# Substitutions in a minibinder against a Streptomyces SsgA family regulator

The target is an SsgA family sporulation and cell division regulator from Streptomyces.

Target sequence: MEHLVDAEILMDFLADDLEYPIPVRMLYHGCDPLAVRLTFALPGDTPVTWYVARELLLEGLLRPAGEGDVRVLPAQSRHPDAVLIHIRVCEEEALFRSSAPPLLAFLDRTGMVVPVGREDLHPCFQEHLDDELDAIIRTSL

Starting binder sequence: SWKELLKAAAKEFGITKPEILEELEEEFEEFLEENGGEITDEDFYEFFEKAFKRMFKRYNLDYPFNR

Computed backbone of the complex, before any changes:
Amino acid sequence: MEHLVDAEILMDFLADDLEYPIPVRMLYHGCDPLAVRLTFALPGDTPVTWYVARELLLEGLLRPAGEGDVRVLPAQSRHPDAVLIHIRVCEEEALFRSSAPPLLAFLDRTGMVVPVGREDLHPCFQEHLDDELDAIIRTSL
Amino acid sequence: SWKELLKAAAKEFGITKPEILEELEEEFEEFLEENGGEITDEDFYEFFEKAFKRMFKRYNLDYPFNR
């Protein structure tokens, strides 16, 4: 049976001077073993989906992680049991704060589907990558 | 050339920022050197897979396998 990990937690959306609790749907599938799909139900807007590397989330629980559009870091000053997720796209930024325990519980469940560090052992992932690269090579020659 | 294919693959898989592409190209040149300047299609697939996984984890690129 193909394994899917699906959870919904509340995170704080940090906007200017205000904090909004929002539902965030977290989805992990063994055939997409590198990424966690996060769907943010922002107030008054269409939900926004963002893909975050699983290892980025795991690292961010311990120390600041990320160099691209997504950064994850422990929120140590006021919220020692929380993690900040900072998403920056072009000129827009969004900051979310998640409790660490439910995020870690989700990530632990994903490790039961595909162990961390063994993502290359999942046959669906290798097959998809090979198929797409083969198509590019065939059309580029 | 393999370098032209690398650039095409990188672009298709969302590796478009110059700094990231330069890093990828440097790694690829090292890979070619380690293999005597000659590689097969399978060597290229393996190189690109490993490099993409690392770039995705480091830079959180667009994830192509959800499409």
């Amino acid at each position: 049976m193909e394994h899917l990990v699906d959870a919904e937690i509340l995170m704080d959306f940090l906007a200017d001077d205000l904090e909004y609790p929002i539902p965030v749907r977290m989805l992990y599938h063994g055939c997409d073993p590198l990424a966690v799909r996060l769907t943010f139900a922002l107030p008054g807007d269409t939900p926004v989906t963002w893909y975050v590397a699983r290892e980025l989330l795991l690292e961010g629980l311990l120390r600041p992680a990320g160099e691209g559009d997504v950064r994850v870091l422990p929120a140590q000053s006021r919220h020692p049991d929380a993690v900040l997720i900072h998403i920056r796209v072009c000129e827009e930024e969004a900051l979310f704060r998640s409790s660490a325990p439910p995020l870690l519980a989700f990530l632990d469940r994903t490790g039961m589907v595909v162990p961390v560090g063994r993502e290359d052992l999942h046959p669906c992932f290798q097959e998809h990558l090979d198929d797409e690269l083969d198509a590019i090579i065939r059309t580029s020659l | 050339s393999w370098k032209e294919l690398l650039k095409a693959a990188a672009k298709e898989f969302g590796i478009t920022k110059p700094e990231i592409l330069e890093e990828l190209e440097e790694e690829f040149e090292e890979f070619l050197e380690e293999n005597g300047g000659e590689i097969t299609d399978e060597d290229f697939y393996e190189f690109f897979e490993k490099a993409f996984k690392r770039m995705f984890k480091r830079y959180n690129l667009d994830y192509p396998f959800n499409r």

All structures and binding effects here come from computed models of the complex, with nothing measured.

## Helix 3 and its surroundings

The first mutant combines D41L, in binder helix 3, with N66E, in the C-terminal loop. Neither original residue is in steady contact with the target. The pair is predicted to be deleterious, so the starting design remains the incumbent, the best design so far. The mutant cannot be placed reliably on the target, which leaves the cause open.

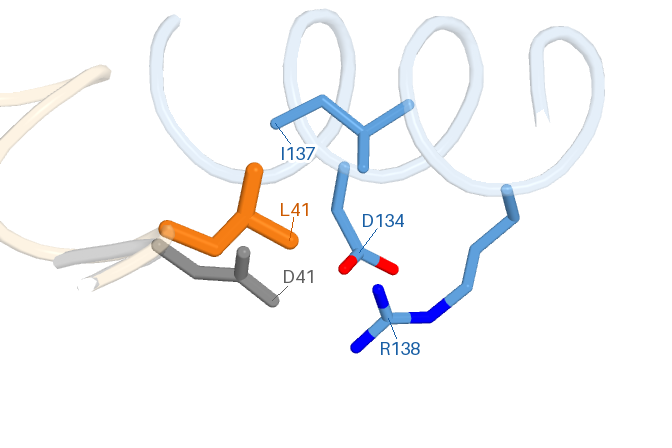
D41L overlaid on the incumbent's pose, with the old side chain gray, the new one orange, and target D134, I137 and R138 blue. Each close-up shows one of several predicted models, with close polar atoms joined by dashes; the text follows the consensus of the predictions, so the two can differ.

Y45W and K53D alter helix 3 residues that rest against target L133 and L34, respectively. The predicted effect is deleterious, and no dependable binding mode emerges. A larger ring may fit poorly, or a carboxylate may be unwelcome beside leucine, but the effects cannot be separated.

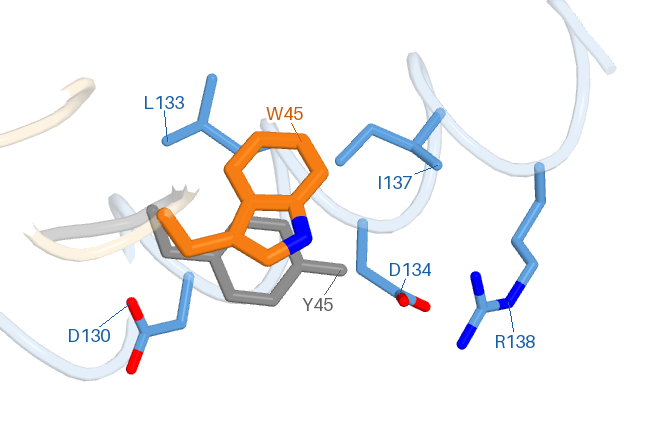
Y45W overlaid on the incumbent's pose near target D130, L133, D134 and I137.

A9Y enlarges a helix 1 residue with no stable target contact, while Y59F removes the hydroxyl from a ring lying against target E67. Together they are predicted to be deleterious. The modelled complex is too uncertain to implicate either one.

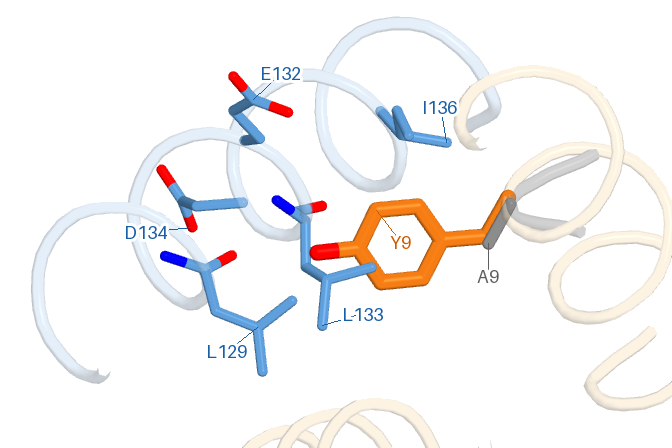
A9Y overlaid on the incumbent's pose near target E132, L133 and I136.

Y63W expands a binder loop residue that nestles against target D32, A35 and Y51. This substitution is predicted to be deleterious. The binder finds no convincing placement, perhaps because the indole is hard to accommodate in this version of the interface.

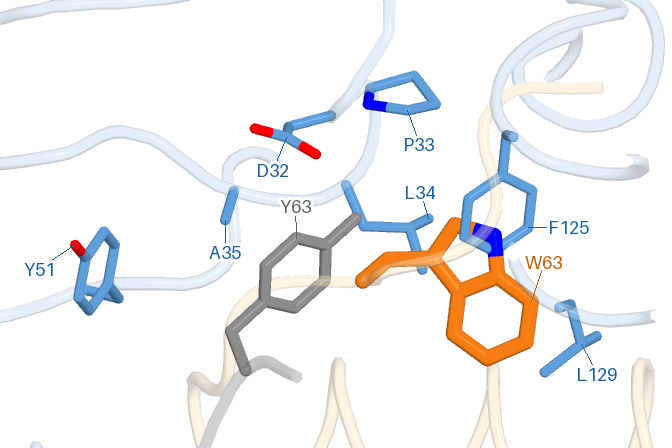
Y63W overlaid on the incumbent's pose among target D32, A35, Y51 and F125.

F48Y adds a hydroxyl to a helix 3 ring that has no consistent target partner. The prediction is neutral, and the incumbent stays. The binder adopts a different pose, with its Y48 against target P64 and L73 and hydrogen-bonded to the backbone of target P74. The new contacts thus belong to an alternative arrangement with no apparent advantage.

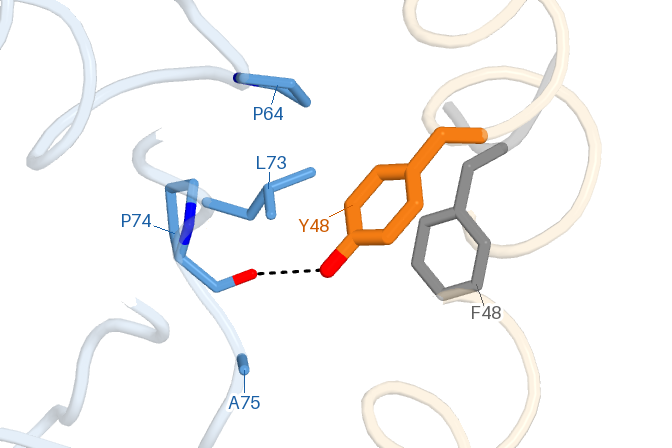
F48Y near target P64, L73 and P74, with the old binder overlaid on the new pose.

In helix 1, E12Y replaces a glutamate that makes no lasting contact with the target. It too is predicted to be neutral and is not retained. With the pose unresolved, no contact can be assigned to the tyrosine.

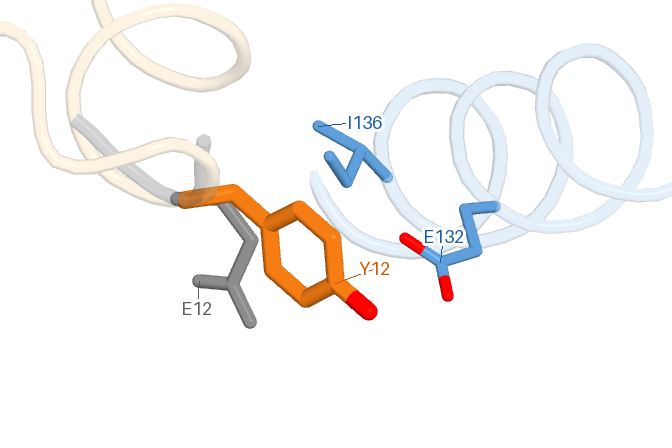
E12Y overlaid on the incumbent's pose beside target E132 and I136.

F48W puts a larger ring in place of binder F48, which still lacks a steady partner. The change is predicted to be deleterious and yields no trustworthy pose. Tryptophan might disturb the binder's own packing, although the contacts cannot show this.

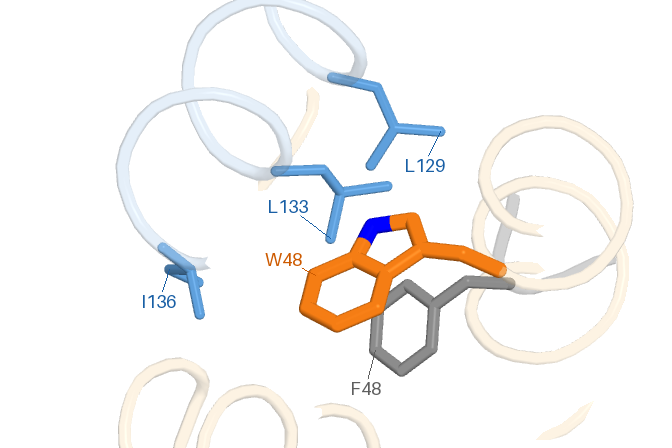
F48W overlaid on the incumbent's pose near target L129, L133 and I136.

## The surfaces around target L133 and L34

The next mutant pairs Y45K with Y63W. Binder Y45 lies on target L133, and binder Y63 meets target D32, A35 and Y51. The combination is predicted to be beneficial and becomes the incumbent.

Binder K45 lies along target L133 and I137 and forms a salt bridge with target D134. Binder W63 keeps the tyrosine's partners, hydrogen-bonds to target D32, and reaches target L34 and F125. Binder D41 and E49 also gain contact with target I137 and L133, respectively. Lysine plausibly suits its site because its methylenes cover hydrophobic residues while its amine reaches an acid. Since Y63W alone is predicted to be deleterious, the gain appears to need Y45K, either by itself or in cooperation with the tryptophan.

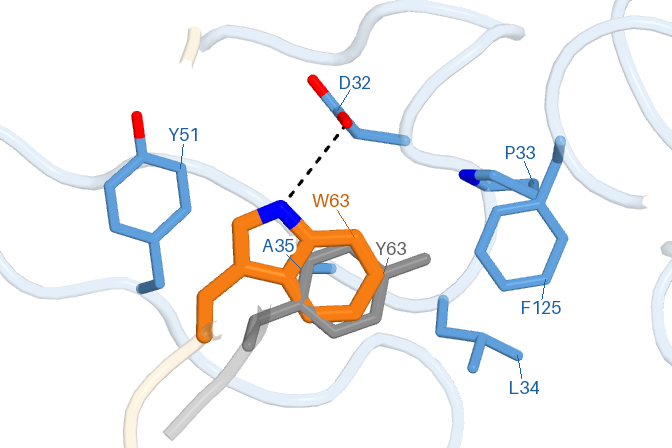
Y63W among target D32, L34, A35, Y51 and F125.

K53I replaces a helix 3 lysine that now only grazes target L34, Q126 and L129. Predicted to be beneficial, it is carried forward. Binder I53 sits against target L34 and D120, and binder F52 gains contact with target L129. Binder K57 loses a salt bridge to target E59 and gains one to target E119. A compact hydrophobic side chain probably fits beside target L34 better than a flexible, charged one.

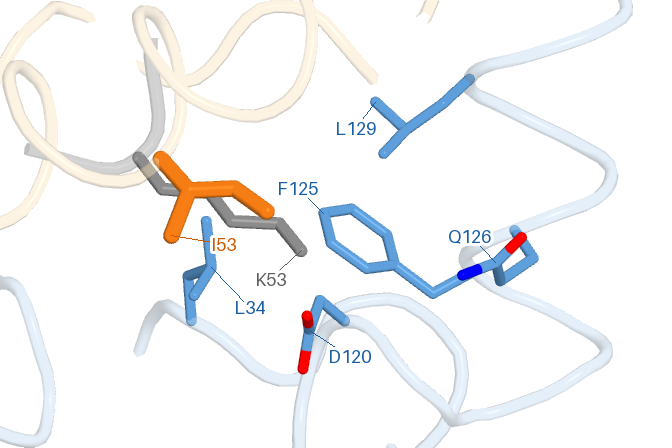
K53I near target L34, D120, Q126 and L129.

K45R changes the lysine that, in this incumbent, bridges to target D130 and D134 and covers target L133 and I137. The exchange is predicted to be deleterious, so lysine stays. Arginine retains the hydrophobic contacts and the bridge to D134 but loses the bridge to D130, and binder D41 parts from target I137. A possible repulsion between binder E42 and target D130 also disappears, apparently without compensating. The site seems to depend on side-chain geometry as well as charge.

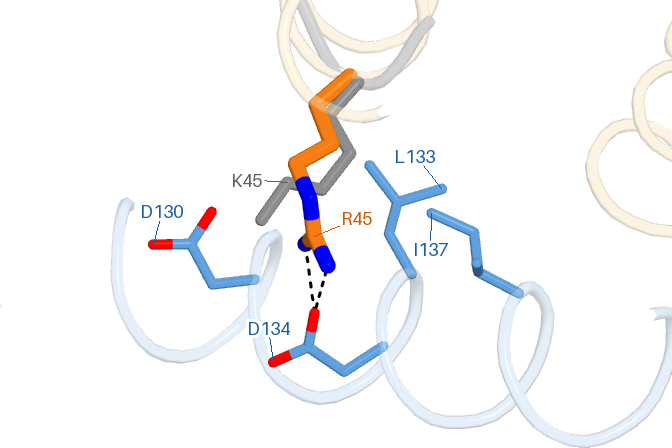
K45R beside target D130, L133, D134 and I137.

## Helix 1 beside target I136

E12I replaces a binder glutamate that now leans on target I136. The predicted effect is neutral, leaving the incumbent in place. Isoleucine touches the same residue, which suggests that extra hydrophobicity offers little here.

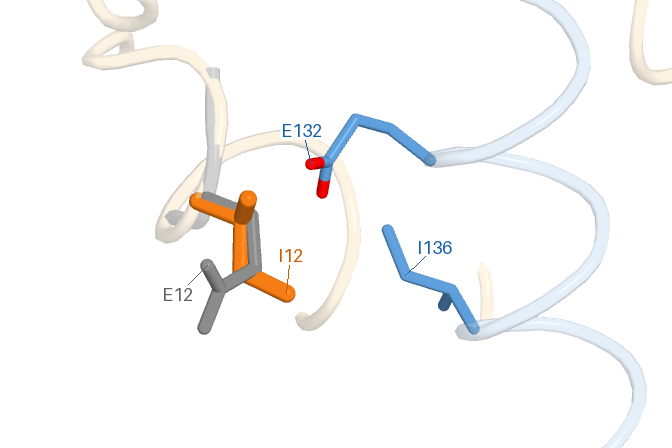
E12I beside target E132 and I136.

E12D shortens that same side chain next to target I136 while keeping its charge. Again the prediction is neutral, and glutamate is kept. Aspartate still touches I136 but lies near the like charge of target E132, and binder A9 loses its contact with I136. Together with the tyrosine and isoleucine mutants, this points to a tolerant position.

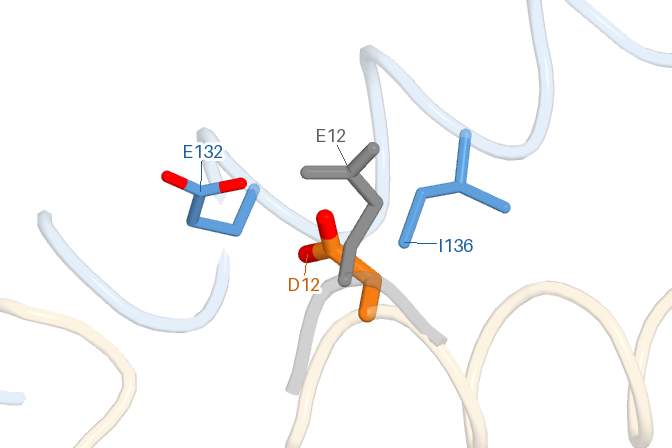
E12D beside target E132 and I136.

## The patch at target L34, A35 and A53

K17Y and F56L are made together. Binder K17, in a loop, forms a salt bridge with target D69, and binder F56, in helix 3, covers target L34, A35 and A53. This mutant is predicted to be deleterious. The tyrosine merely brushes D69, and the leucine reaches only L34. Binder W63 shifts from target D32 and L34 to target H128 and L129. The lost salt bridge, the reduced cover of the alanines, or both could be responsible.

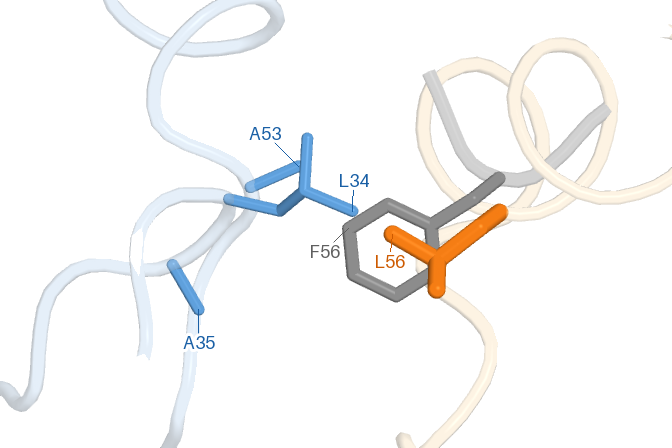
F56L against target L34, A35 and A53.

F48S and F56V remove rings from helix 3, where F48 now contacts target L133 and F56 spans target L34, A35 and A53. The pair is predicted to be strongly deleterious. No reliable complex results. Losing so much hydrophobic bulk may weaken both the interface and the binder's fold, though each substitution's share is unknown.

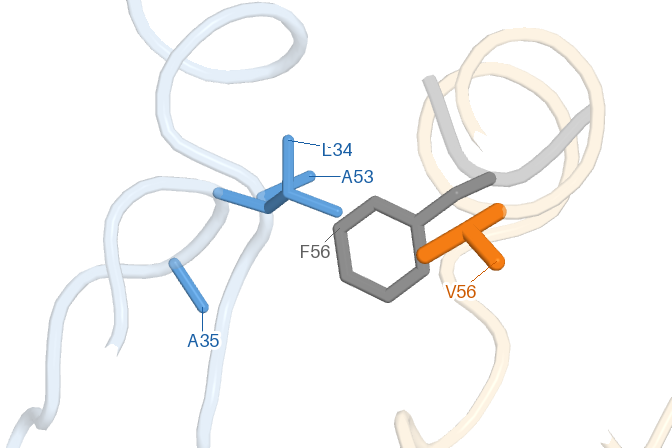
F56V near target L34, A35 and A53.

## The C-terminal loop and the flanks of helix 3

F65P replaces a binder loop residue whose ring currently rests on target L129 and E132. The substitution is predicted to be beneficial and joins the incumbent. Proline makes no persistent target contact itself. Instead, binder P64 meets target H128, and binder W63 leaves target D32 and L34 for target H128 and L129. Binder E42 also no longer sits near the like charge of target D130.

Proline may restrain the loop in a favorable shape. However, the same changes at W63 and E42 occur in the mutant carrying K17Y and F56L, so they do not guarantee a gain.

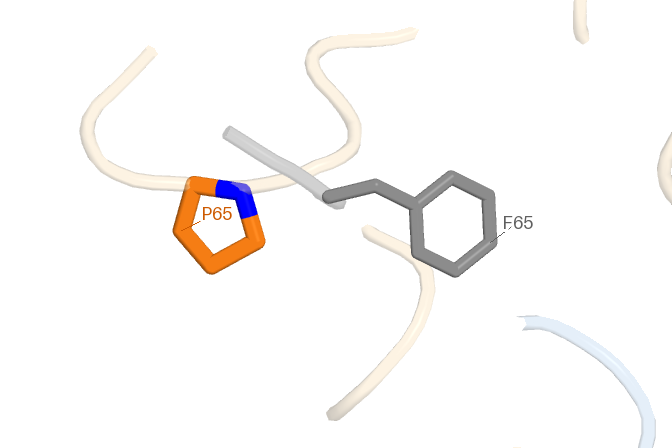
F65P, with the old binder overlaid on the new pose and no target residue near enough to draw.

K57Q removes the charge from a helix 3 lysine that lies against target E55 and forms a salt bridge with it. The outcome is predicted to be neutral, and lysine is retained. Glutamine still touches E55, suggesting that the charge pairing adds little.

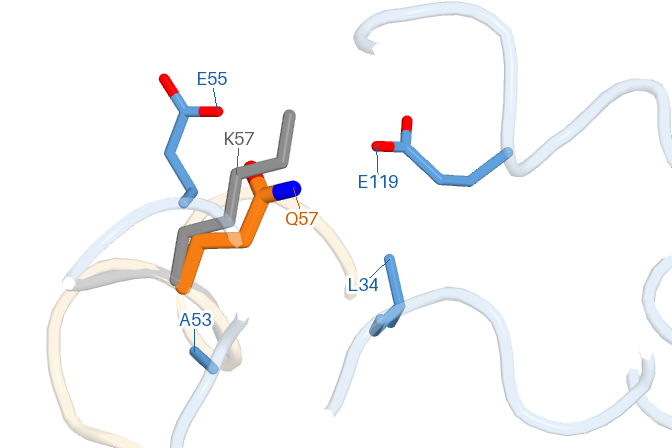
K57Q near target L34, A53, E55 and E119.

F44T shrinks a helix 3 residue that only skims target L133 and I137. It is predicted to be deleterious. Threonine contacts target I137, binder S1 makes a backbone hydrogen bond with target S140, and binder L5 reaches target S140 and L141. Meanwhile, binder F13, K45 and I53 lose contact with target E132, I137 and L34, respectively. The phenylalanine may therefore support the helix arrangement that positions other interface residues.

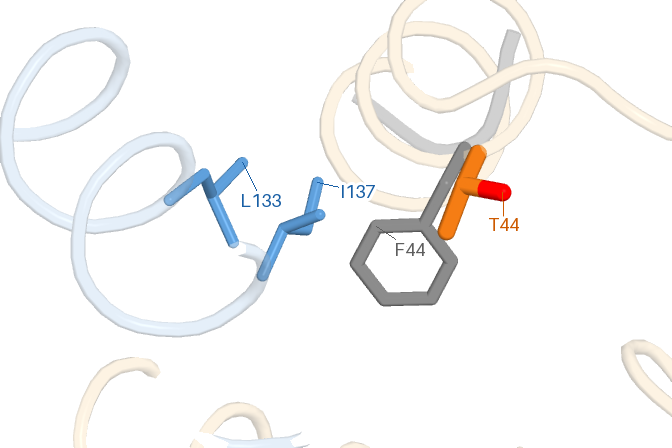
F44T beside target L133 and I137.

## The whole interface

The best design of the series carries Y45K, K53I, Y63W and F65P. Relative to the start, this set is predicted to be strongly beneficial, and the interface is modelled with confidence.

Final binder sequence: SWKELLKAAAKEFGITKPEILEELEEEFEEFLEENGGEITDEDFKEFFEKAFIRMFKRYNLDWPPNR

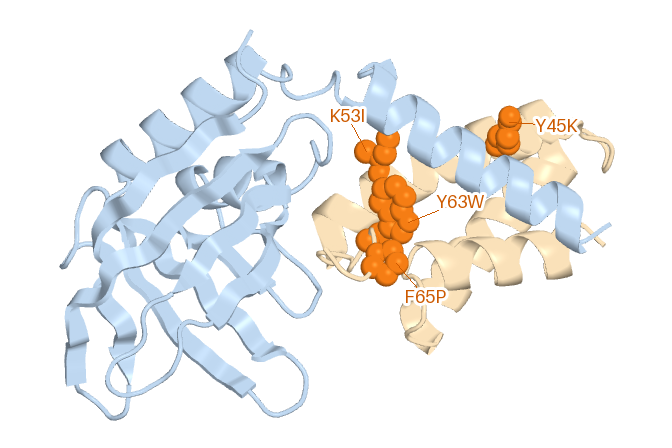
The final complex, with the target pale blue, the binder pale orange, and the side chains that differ from the start as orange spheres.

The predictions favor a binder that covers two hydrophobic surfaces. Along the target helix bearing L129, L133, I136 and I137, binder L5, A9, F13, F48 and F52 supply nonpolar packing, while lysine at 45 combines packing with salt bridges to target D130 and D134. At target L34, A35 and A53, the favored arrangement has a compact hydrophobe at binder position 53 and phenylalanine at 56.

In the binder's loop, proline is favored at 65, with W63 against target F125, H128 and L129, although tryptophan has support only alongside K45. Polar contacts complete the model. Binder N60 hydrogen-bonds to the backbone of target Y51 and A53, and binder K17, R58 and R67 pair with target D69, E67 and D32, respectively, though none is tested singly. Binder positions 12 and 57 tolerate the alternatives tried.

The predictions argue against arginine at binder position 45, threonine at 44 and, in the starting background, tryptophan at 48. They also disfavor the paired substitutions that shrink F56 or put an acid at 53.